Side-chain changes in a nanobody designed against a TIGR03667 family oxidoreductase

The starting design is a 113-residue nanobody (VHH) modelled with all three CDR loops against its target, a TIGR03667 family PPOX class F420-dependent oxidoreductase from Chloroflexota. All structures and binding effects described here are computed, not measured.

Target sequence, possibly one domain of the protein: MPLLHVYDDRCLQCRWRRDSSEGCGGDRGREDENNCMIDFNSKLGRLAKKHIKSEYFIWLTTVDSTGTPQPRPVWFVWEDDSFLMYSQAKAHKLKHIQRNPQVALHFNTEDDLGEERIIIFSGEAKIDEHCPPAEKNRAYMKKYKSGIARLGATPEQFGNEYSVAVRITPTKLRG

Starting binder: DVQLQASGGGSVQAGGSLRLSCVASQNFHWIWSFGWYRQVPGSQRERVALIFHKNVWNAGSVEGRFTISRDNAKNSIYLQMNNLKPEDSAVYYCRADNMKNYWGQGTQVTVSS

Predicted complex (target, then binder):
């Protein structure tokens, strides 16, 4: 099941990593490489890319020590085929992720105009100790500099408070 | 919805002091910032003081005279206003900020010369 388990016609880039047992979704078959199994050229995939570019926040659901799902909204950027977010060092979600890296992400439903707005990712979260701090992340500052200023903070004050980078590799997209 | 209840306004002579309070209806562990804003009729609402965790910002017009603080155990924020001037007269609104904005109903401050 591991190697090139998404050597299906849509994800050739996964072939060099197939022994690392990366996968998307529940069936760990060859159709599952993390980002490789998500067809961002499908109707749902294009809608998801649009929301990744336009949305101010996303809902992150982690699982606590009792097995209870815990949703909260977070700021994020998309980079390196993953979601990147910054957290306070003492946040409960970090302990959740270290115990169980399986997470869900979803956007708000946009409207009721007949367009499909249900966009849900499954993903795997980890602390990324090699990311620059938030105030040194160009994409993050481009997206959130005005929001940080409205909070009454400098970029450095924000980065000091939200000092832990969390990277989430999406594994499945549904909607 | 989140409710913010502002209080502590009133009338005072120039040079006097007031302390505004704002109580949140519930603990917001994802609220990043609180602030006080003020509005004079016919004008837009302006920022007076903000607090982001322990970091404080004050508008220049109130620097050295007003002090924002928070008490997380009481779900409260405060604005201590000293050396009040007639131009400080306004309705004062508290605000909580993160992904959404939550406003209090306001409390009137009137400073007579």
């Amino acid at each position: 099941m591991p190697l090139l388990h998404v050597y299906d016609d849509r994800c050739l880039q996964c072939r060099w990593r197939r022994d690392s047992s990366e996968g998307c979704g529940g069936d760990r078959g060859r159709e599952d490489e993390n980002n490789c199994m998500i067809d961002f050229n499908s109707k749902l995939g294009r809608l998801a890319k649009k929301h990744i570019k336009s949305e101010y926040f996303i809902w992150l659901t982690t699982v606590d020590s009792t097995g209870t799902p815990q949703p909260r909204p977070v700021w994020f950027v998309w980079e390196d085929d993953s979601f990147l977010m910054y957290s306070q060092a003492k946040a409960h979600k970090l302990k959740h992720i270290q115990r169980n890296p399986q997470v869900a992400l979803h956007f708000n439903t946009e409207d009721d105009l007949g367009e499909e707005r249900i966009i849900i990712f499954s993903g795997e979260a980890k602390i990324d100790e090699h990311c620059p701090p938030a105030e040194k992340n160009r994409a993050y500052m481009k997206k959130y500099k005005s929001g940080i200023a409205r909070l009454g903070a400098t970029p450095e004050q924000f980065g000091n408070e939200y000092s832990v980078a969390v990277r989430i590799t999406p594994t499945k997209l549904r909607g | 919805d989140v409710q913010l209840q502002a209080s502590g306004g009133g009338s005072v002579q120039a040079g006097g002091s007031l302390r505004l309070s704002c109580v949140a209806s519930q603990n917001f562990h994802w609220i990043w910032s609180f602030g006080w804003y003020r509005q004079v009729p016919g004008s837009q609402r302006e920022r007076v003081a903000l607090i982001f965790h322990k970091n404080v910002w004050n508008a220049g017009s109130v620097e050295g005279r007003f002090t924002i603080s928070r008490d997380n155990a009481k779900n409260s924020i405060y604005l201590q206003m000293n050396n009040l001037k007639p131009e400080d007269s306004a309705v004062y609104y508290c605000r909580a900020d993160n992904m959404k904005n939550y406003w209090g109903q306001g409390t009137q401050v009137t400073v007579s010369s």

Numbering is sequential along each chain, not by an antibody scheme. In the binder's CDR1, W30 rests on target P73, W32 lies among target W75, L151, F158 and Y162, and S33 hydrogen-bonds to the target's L151 backbone. In CDR2, L50, F52, H53 and N55 cover the target from L151 to Y162. In CDR3, D97 meets target L151, and M99 covers target F57 and P73 to W75.

Every change is in the binder. Each variant is compared with the parent sequence, the best design up to that point.

1. Under K54A+N55S+W57H, the predicted affinity of this binder moves downward. In the parent, K54 has no stable target contact, N55 lies against target Q157, and W57 grazes target G152. All three CDR2 side chains shrink, but the variant has no reliable placement, so the cause is unresolved. The parent is kept.

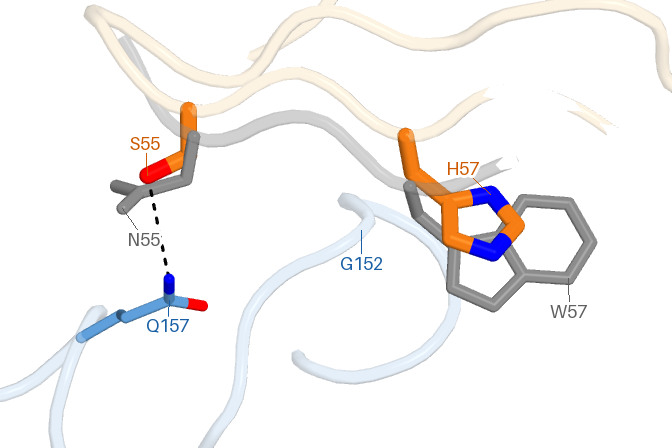
W57H and N55S near target G152 and Q157, with old side chains in gray, new ones in orange and target residues in blue. Only one of the repeated predictions is pictured each time, with dashes for its possible hydrogen bonds; a bond that most other predictions lack is treated as absent in the text.

2. F52L+N55G+M99F in the binder is expected to lower affinity for the target sharply. F52 normally sits among target L151, A153, F158, E161 and Y162, where leucine offers less surface. Glycine removes the side chain facing target Q157, and phenylalanine stiffens position 99. No dependable pose separates these effects, and the parent stands.

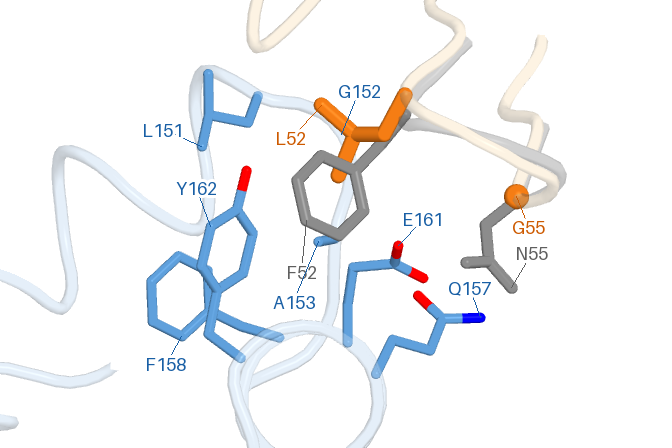
F52L and N55G overlaid on the parent pose, near target L151, Q157, F158 and Y162.

3. In the S33G+L50I+F52P variant, the binder's predicted hold on the target is much weaker. Glycine lacks the hydroxyl that serine can offer the target's L151 backbone, isoleucine alters the shape facing target G152, and proline replaces the F52 ring while constraining the backbone. Any of these could contribute. The pose is uncertain and the variant is dropped.

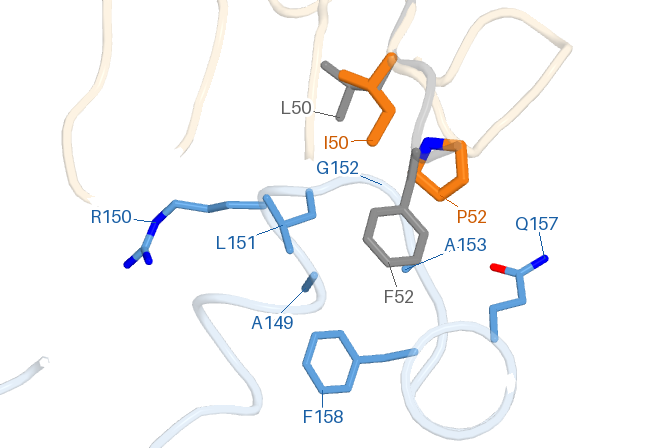
F52P and L50I overlaid on the parent pose, near target L151, G152, A153 and F158.

4. W32Y+S33G+W57Y seems to diminish predicted affinity greatly. W32 both fills a hydrophobic patch and hydrogen-bonds to target Y162. Tyrosine is smaller and places its polar group differently, while neighbouring S33 loses its side chain. W57 has little contact to lose, which makes CDR1 the likelier cause, though no reliable pose confirms this. The parent remains.

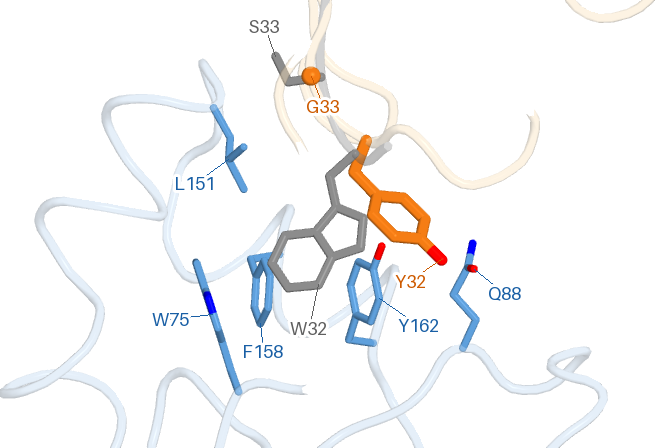
W32Y and S33G overlaid on the parent pose, near target W75, L151, F158 and Y162.

5. Under W32Y+F52I+W57Q, modelled affinity falls steeply. W32 and F52 share target L151, F158 and Y162, so shrinking both plausibly leaves that nonpolar surface poorly covered. Glutamine also removes the ring near target G152. The variant cannot be placed with confidence and is discarded.

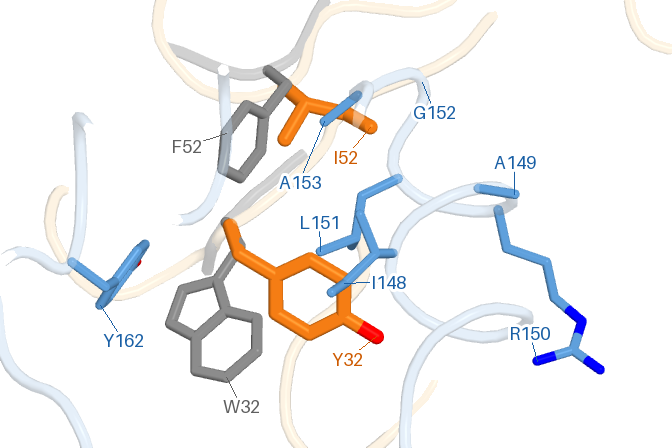
F52I and W32Y overlaid on the parent pose, near target L151, A153 and Y162.

6. L50Y+F52Y+M99G is expected to reduce affinity substantially. Tyrosine adds bulk where L50 meets target G152 and a hydroxyl to the largely nonpolar surroundings of F52. Glycine gives up the side chain covering target F57, P73, V74 and W75. Crowding and lost burial are both possible, but the pose is unresolved. The parent is retained.

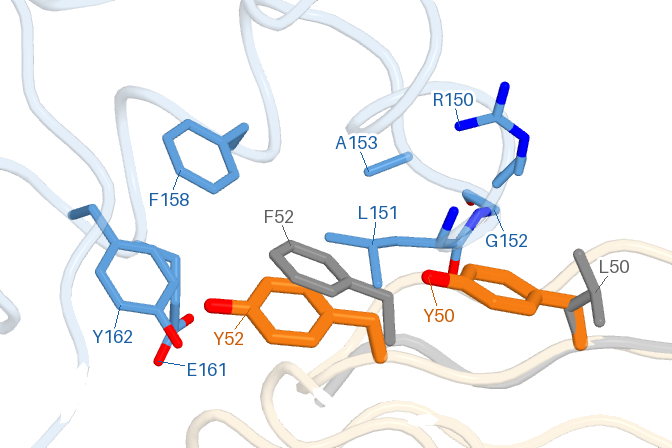
F52Y and L50Y overlaid on the parent pose, near target L151, G152, F158 and Y162.

7. In the W32M+S33G+L50F variant, the computed hold on the target is far weaker. Methionine is hydrophobic but lacks tryptophan's flat face and the ring NH available to target Y162. S33 again loses its hydroxyl, and a larger side chain faces target G152. No trustworthy complex emerges, and the changes are set aside.

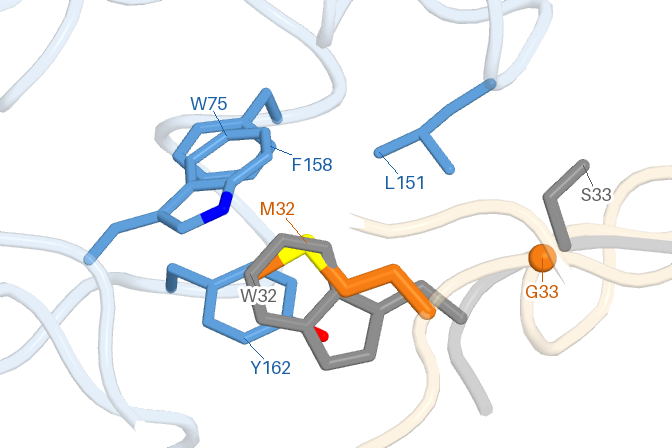
W32M and S33G near target W75, L151, F158 and Y162.

8. H53G+W57E+M99P appears to diminish predicted affinity markedly. Glycine removes the histidine that touches target E161 and hydrogen-bonds to target Y162. Glutamate introduces a charge near target G152, and proline restricts CDR3 where M99 meets the target. Without a reliable pose, the loss cannot be assigned to one change. The parent stays.

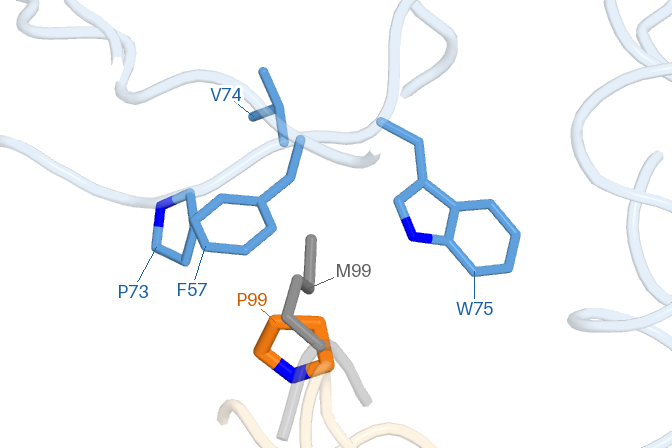
M99P overlaid on the parent pose, near target F57, P73, V74 and W75.

9. Under F52W+H53R+M99V, predicted affinity moves sharply downward. Arginine could in principle pair with target E161, but tryptophan may overfill the space F52 occupies, and valine has less reach than methionine toward target F57 and W75. These remain inferences, since the binding geometry is uncertain. The variant is not kept.

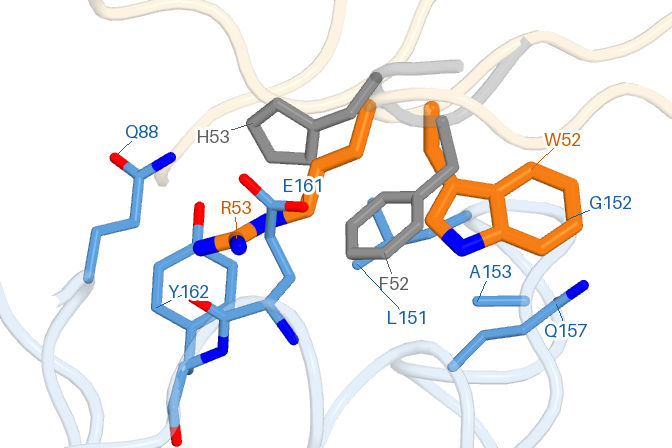
F52W and H53R overlaid on the parent pose, near target L151, E161 and Y162.

10. S33R is expected to lower affinity considerably. Serine fits against target L151 and hydrogen-bonds to its backbone, whereas the arginine variant finds no convincing pose. A long, charged side chain probably cannot fit there. Together with the glycine-containing variants, this suggests a need for a small hydrogen-bonding residue, and S33 is retained.

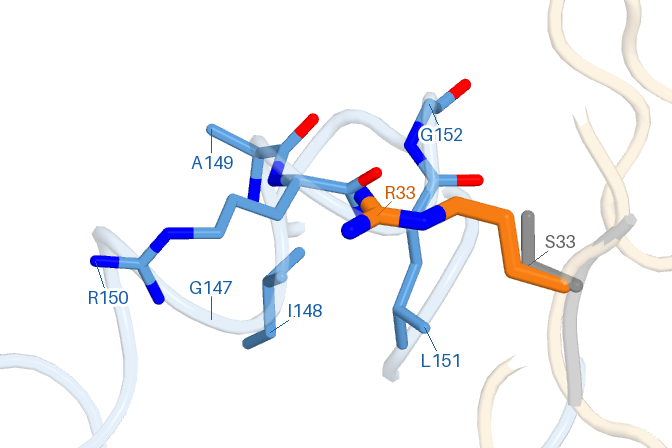
S33R overlaid on the parent pose, near target R150, L151 and G152.

11. In the W32Q variant, the modelled hold on the target is much weaker. Glutamine can form hydrogen bonds but cannot supply a broad ring to target W75, L151 and F158, and the pose becomes unreliable. As the tyrosine and methionine variants also suggest, this parent seems to depend on tryptophan's size and shape. W32 stays.

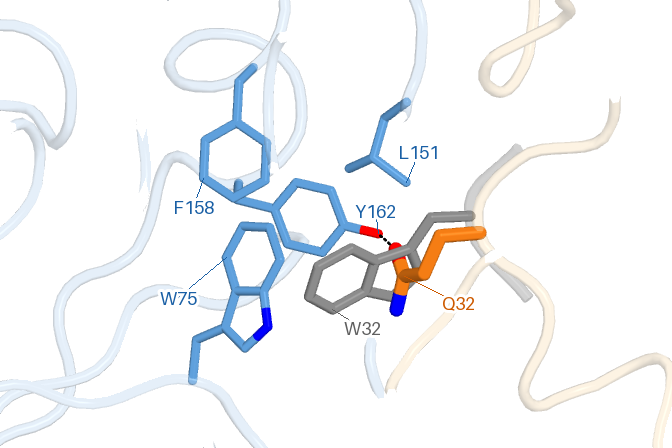
W32Q near target W75, L151, F158 and Y162.

12. H53G+D97A+N98G seems to enhance predicted affinity. G53 only brushes target E161 and lacks histidine's hydrogen bond to target Y162, but the binder's K54 backbone now bonds to E161. A97 touches target L151 more lightly than D97 did, and G98 grazes it where N98 had no stable contact. Binder W32 loses target F158 and its bond to Y162. The contacts alone explain the gain poorly, although removing a charge beside nonpolar L151 may help. H53G also occurs in variant 8, so its own effect is unknown. This variant becomes the parent.

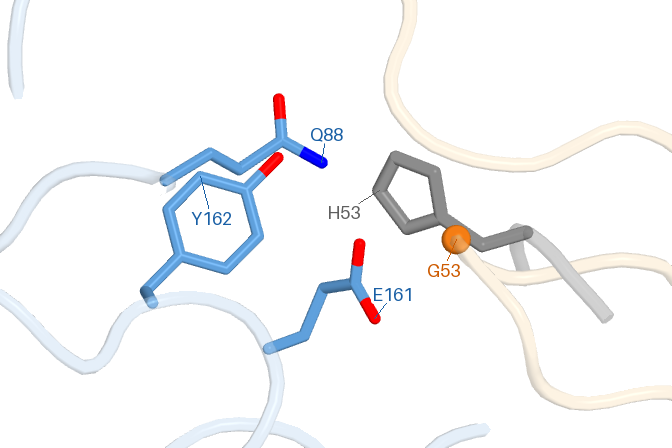
H53G near target Q88, E161 and Y162.

13. Under N101A, predicted affinity moves upward. N101 has no persistent target contact, whereas A101 rests against target R150. The binder's M99 backbone gains a hydrogen bond to R150, and A97 settles against target L151. The smaller, nonpolar side chain probably lets CDR3 approach more closely. The change is carried forward.

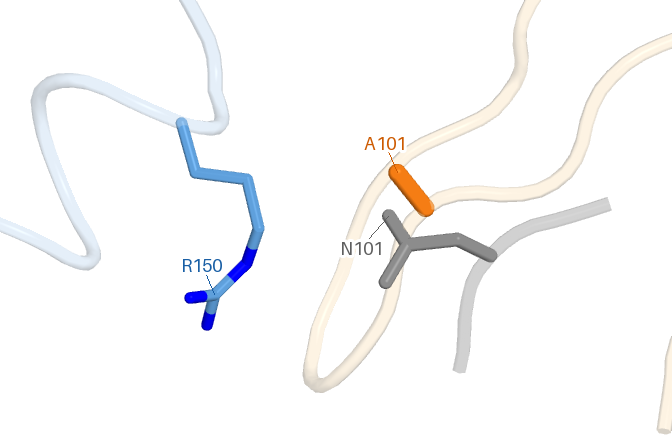
N101A beside target R150.

14. N55Q is expected to lower affinity severely. N55 lies against target Q157, and glutamine keeps the amide while adding just one methylene, yet the variant has no dependable pose. With serine and glycine also appearing in unfavorable variants, asparagine's particular shape may matter, though its modest contact does not explain so large a loss. The parent is unchanged.

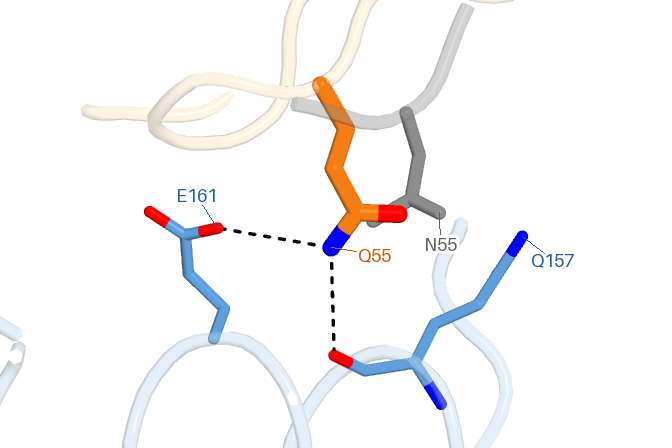
N55Q near target Q157 and E161.

15. In the W30E+N58Y+M99F variant, the predicted hold on the target is stronger. W30 in the parent touches target R72 and P73. E30 keeps R72 and forms a salt bridge with target K93, a good match for this basic patch. F99 loses target V74 but retains F57, P73, W75 and the backbone bond to R150. Position 58 has no stable target contact before or after. Binder I31 takes up target W75, L151 and F158, while W32 leaves W75 and L151, and A97 leaves L151. M99F also occurs in variant 2, so its value may depend on context. All three changes pass into the parent.

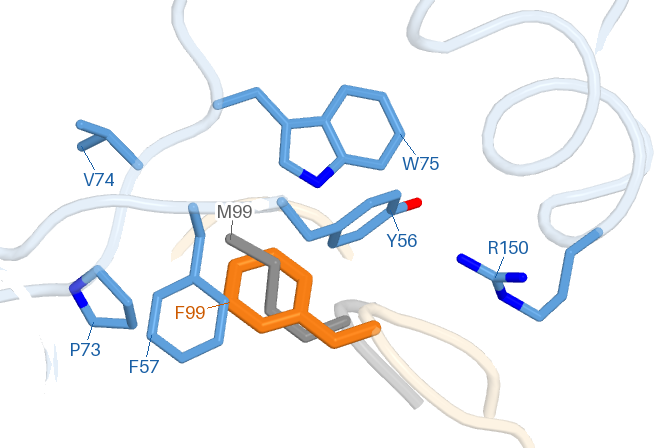
M99F near target F57, P73, V74, W75 and R150.

16. E30Y seems to diminish predicted affinity. Tyrosine rests on target P73 but gives up R72 and the K93 salt bridge. Binder W32 returns to target W75 and L151, I31 loses its hydrophobic contacts, and A101 meets target R150. This resembles the arrangement with W30, suggesting that glutamate both pairs with the basic patch and favors the I31 placement. E30 is retained.

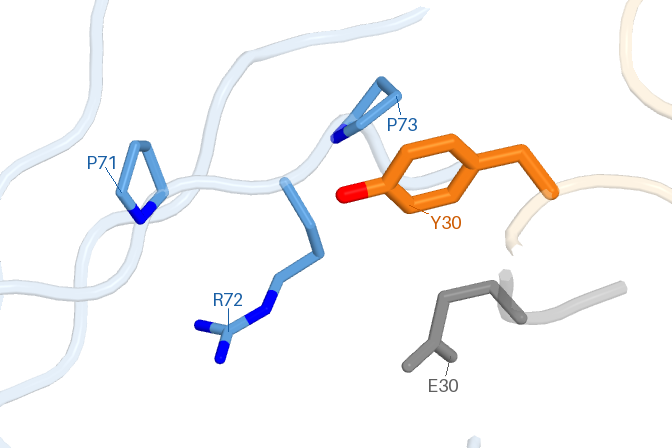
E30Y near target P71, R72 and P73, with the parent overlaid on the variant's pose.

The best design overall is variant 15, which carries W30E+H53G+N58Y+D97A+N98G+M99F+N101A. It is predicted to bind far better than the starting design, with moderate confidence in the modelled interface.

Final binder: DVQLQASGGGSVQAGGSLRLSCVASQNFHEIWSFGWYRQVPGSQRERVALIFGKNVWYAGSVEGRFTISRDNAKNSIYLQMNNLKPEDSAVYYCRAAGFKAYWGQGTQVTVSS

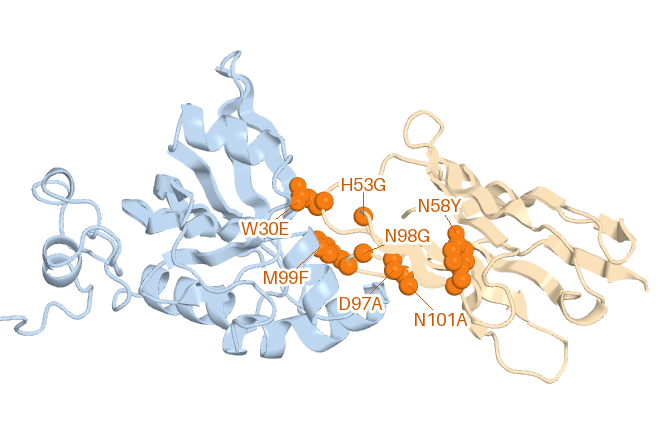
The final complex, with the target in pale blue, the binder in pale orange and side chains that differ from the start as orange spheres.

The predictions favor hydrophobic cover for target L151, F158 and Y162, supplied by binder F52 and I31, with L50 against target G152. I31 takes over here from W32, whose replacement is tested only in the starting pose. Every variant replacing F52 is predicted to bind much more weakly, although each carries other changes. Target F57, P73 and W75 suit a sizeable nonpolar residue at binder position 99, either phenylalanine or methionine.

Around that core, the models favor glutamate at binder position 30 for target R72 and K93, serine at 33 for the L151 backbone, and asparagine at 55 for Q157. Binder K54 meets target E161 through a backbone hydrogen bond and a salt bridge. Small residues at 97, 98 and 101 appear to let CDR3 close on target R150, which hydrogen-bonds with binder R95, G98 and F99. The predictions advise against a long, charged side chain at 33, lengthening N55, a polar substitute for W32 while it covers the core, and trading the charge at 30 for an aromatic ring.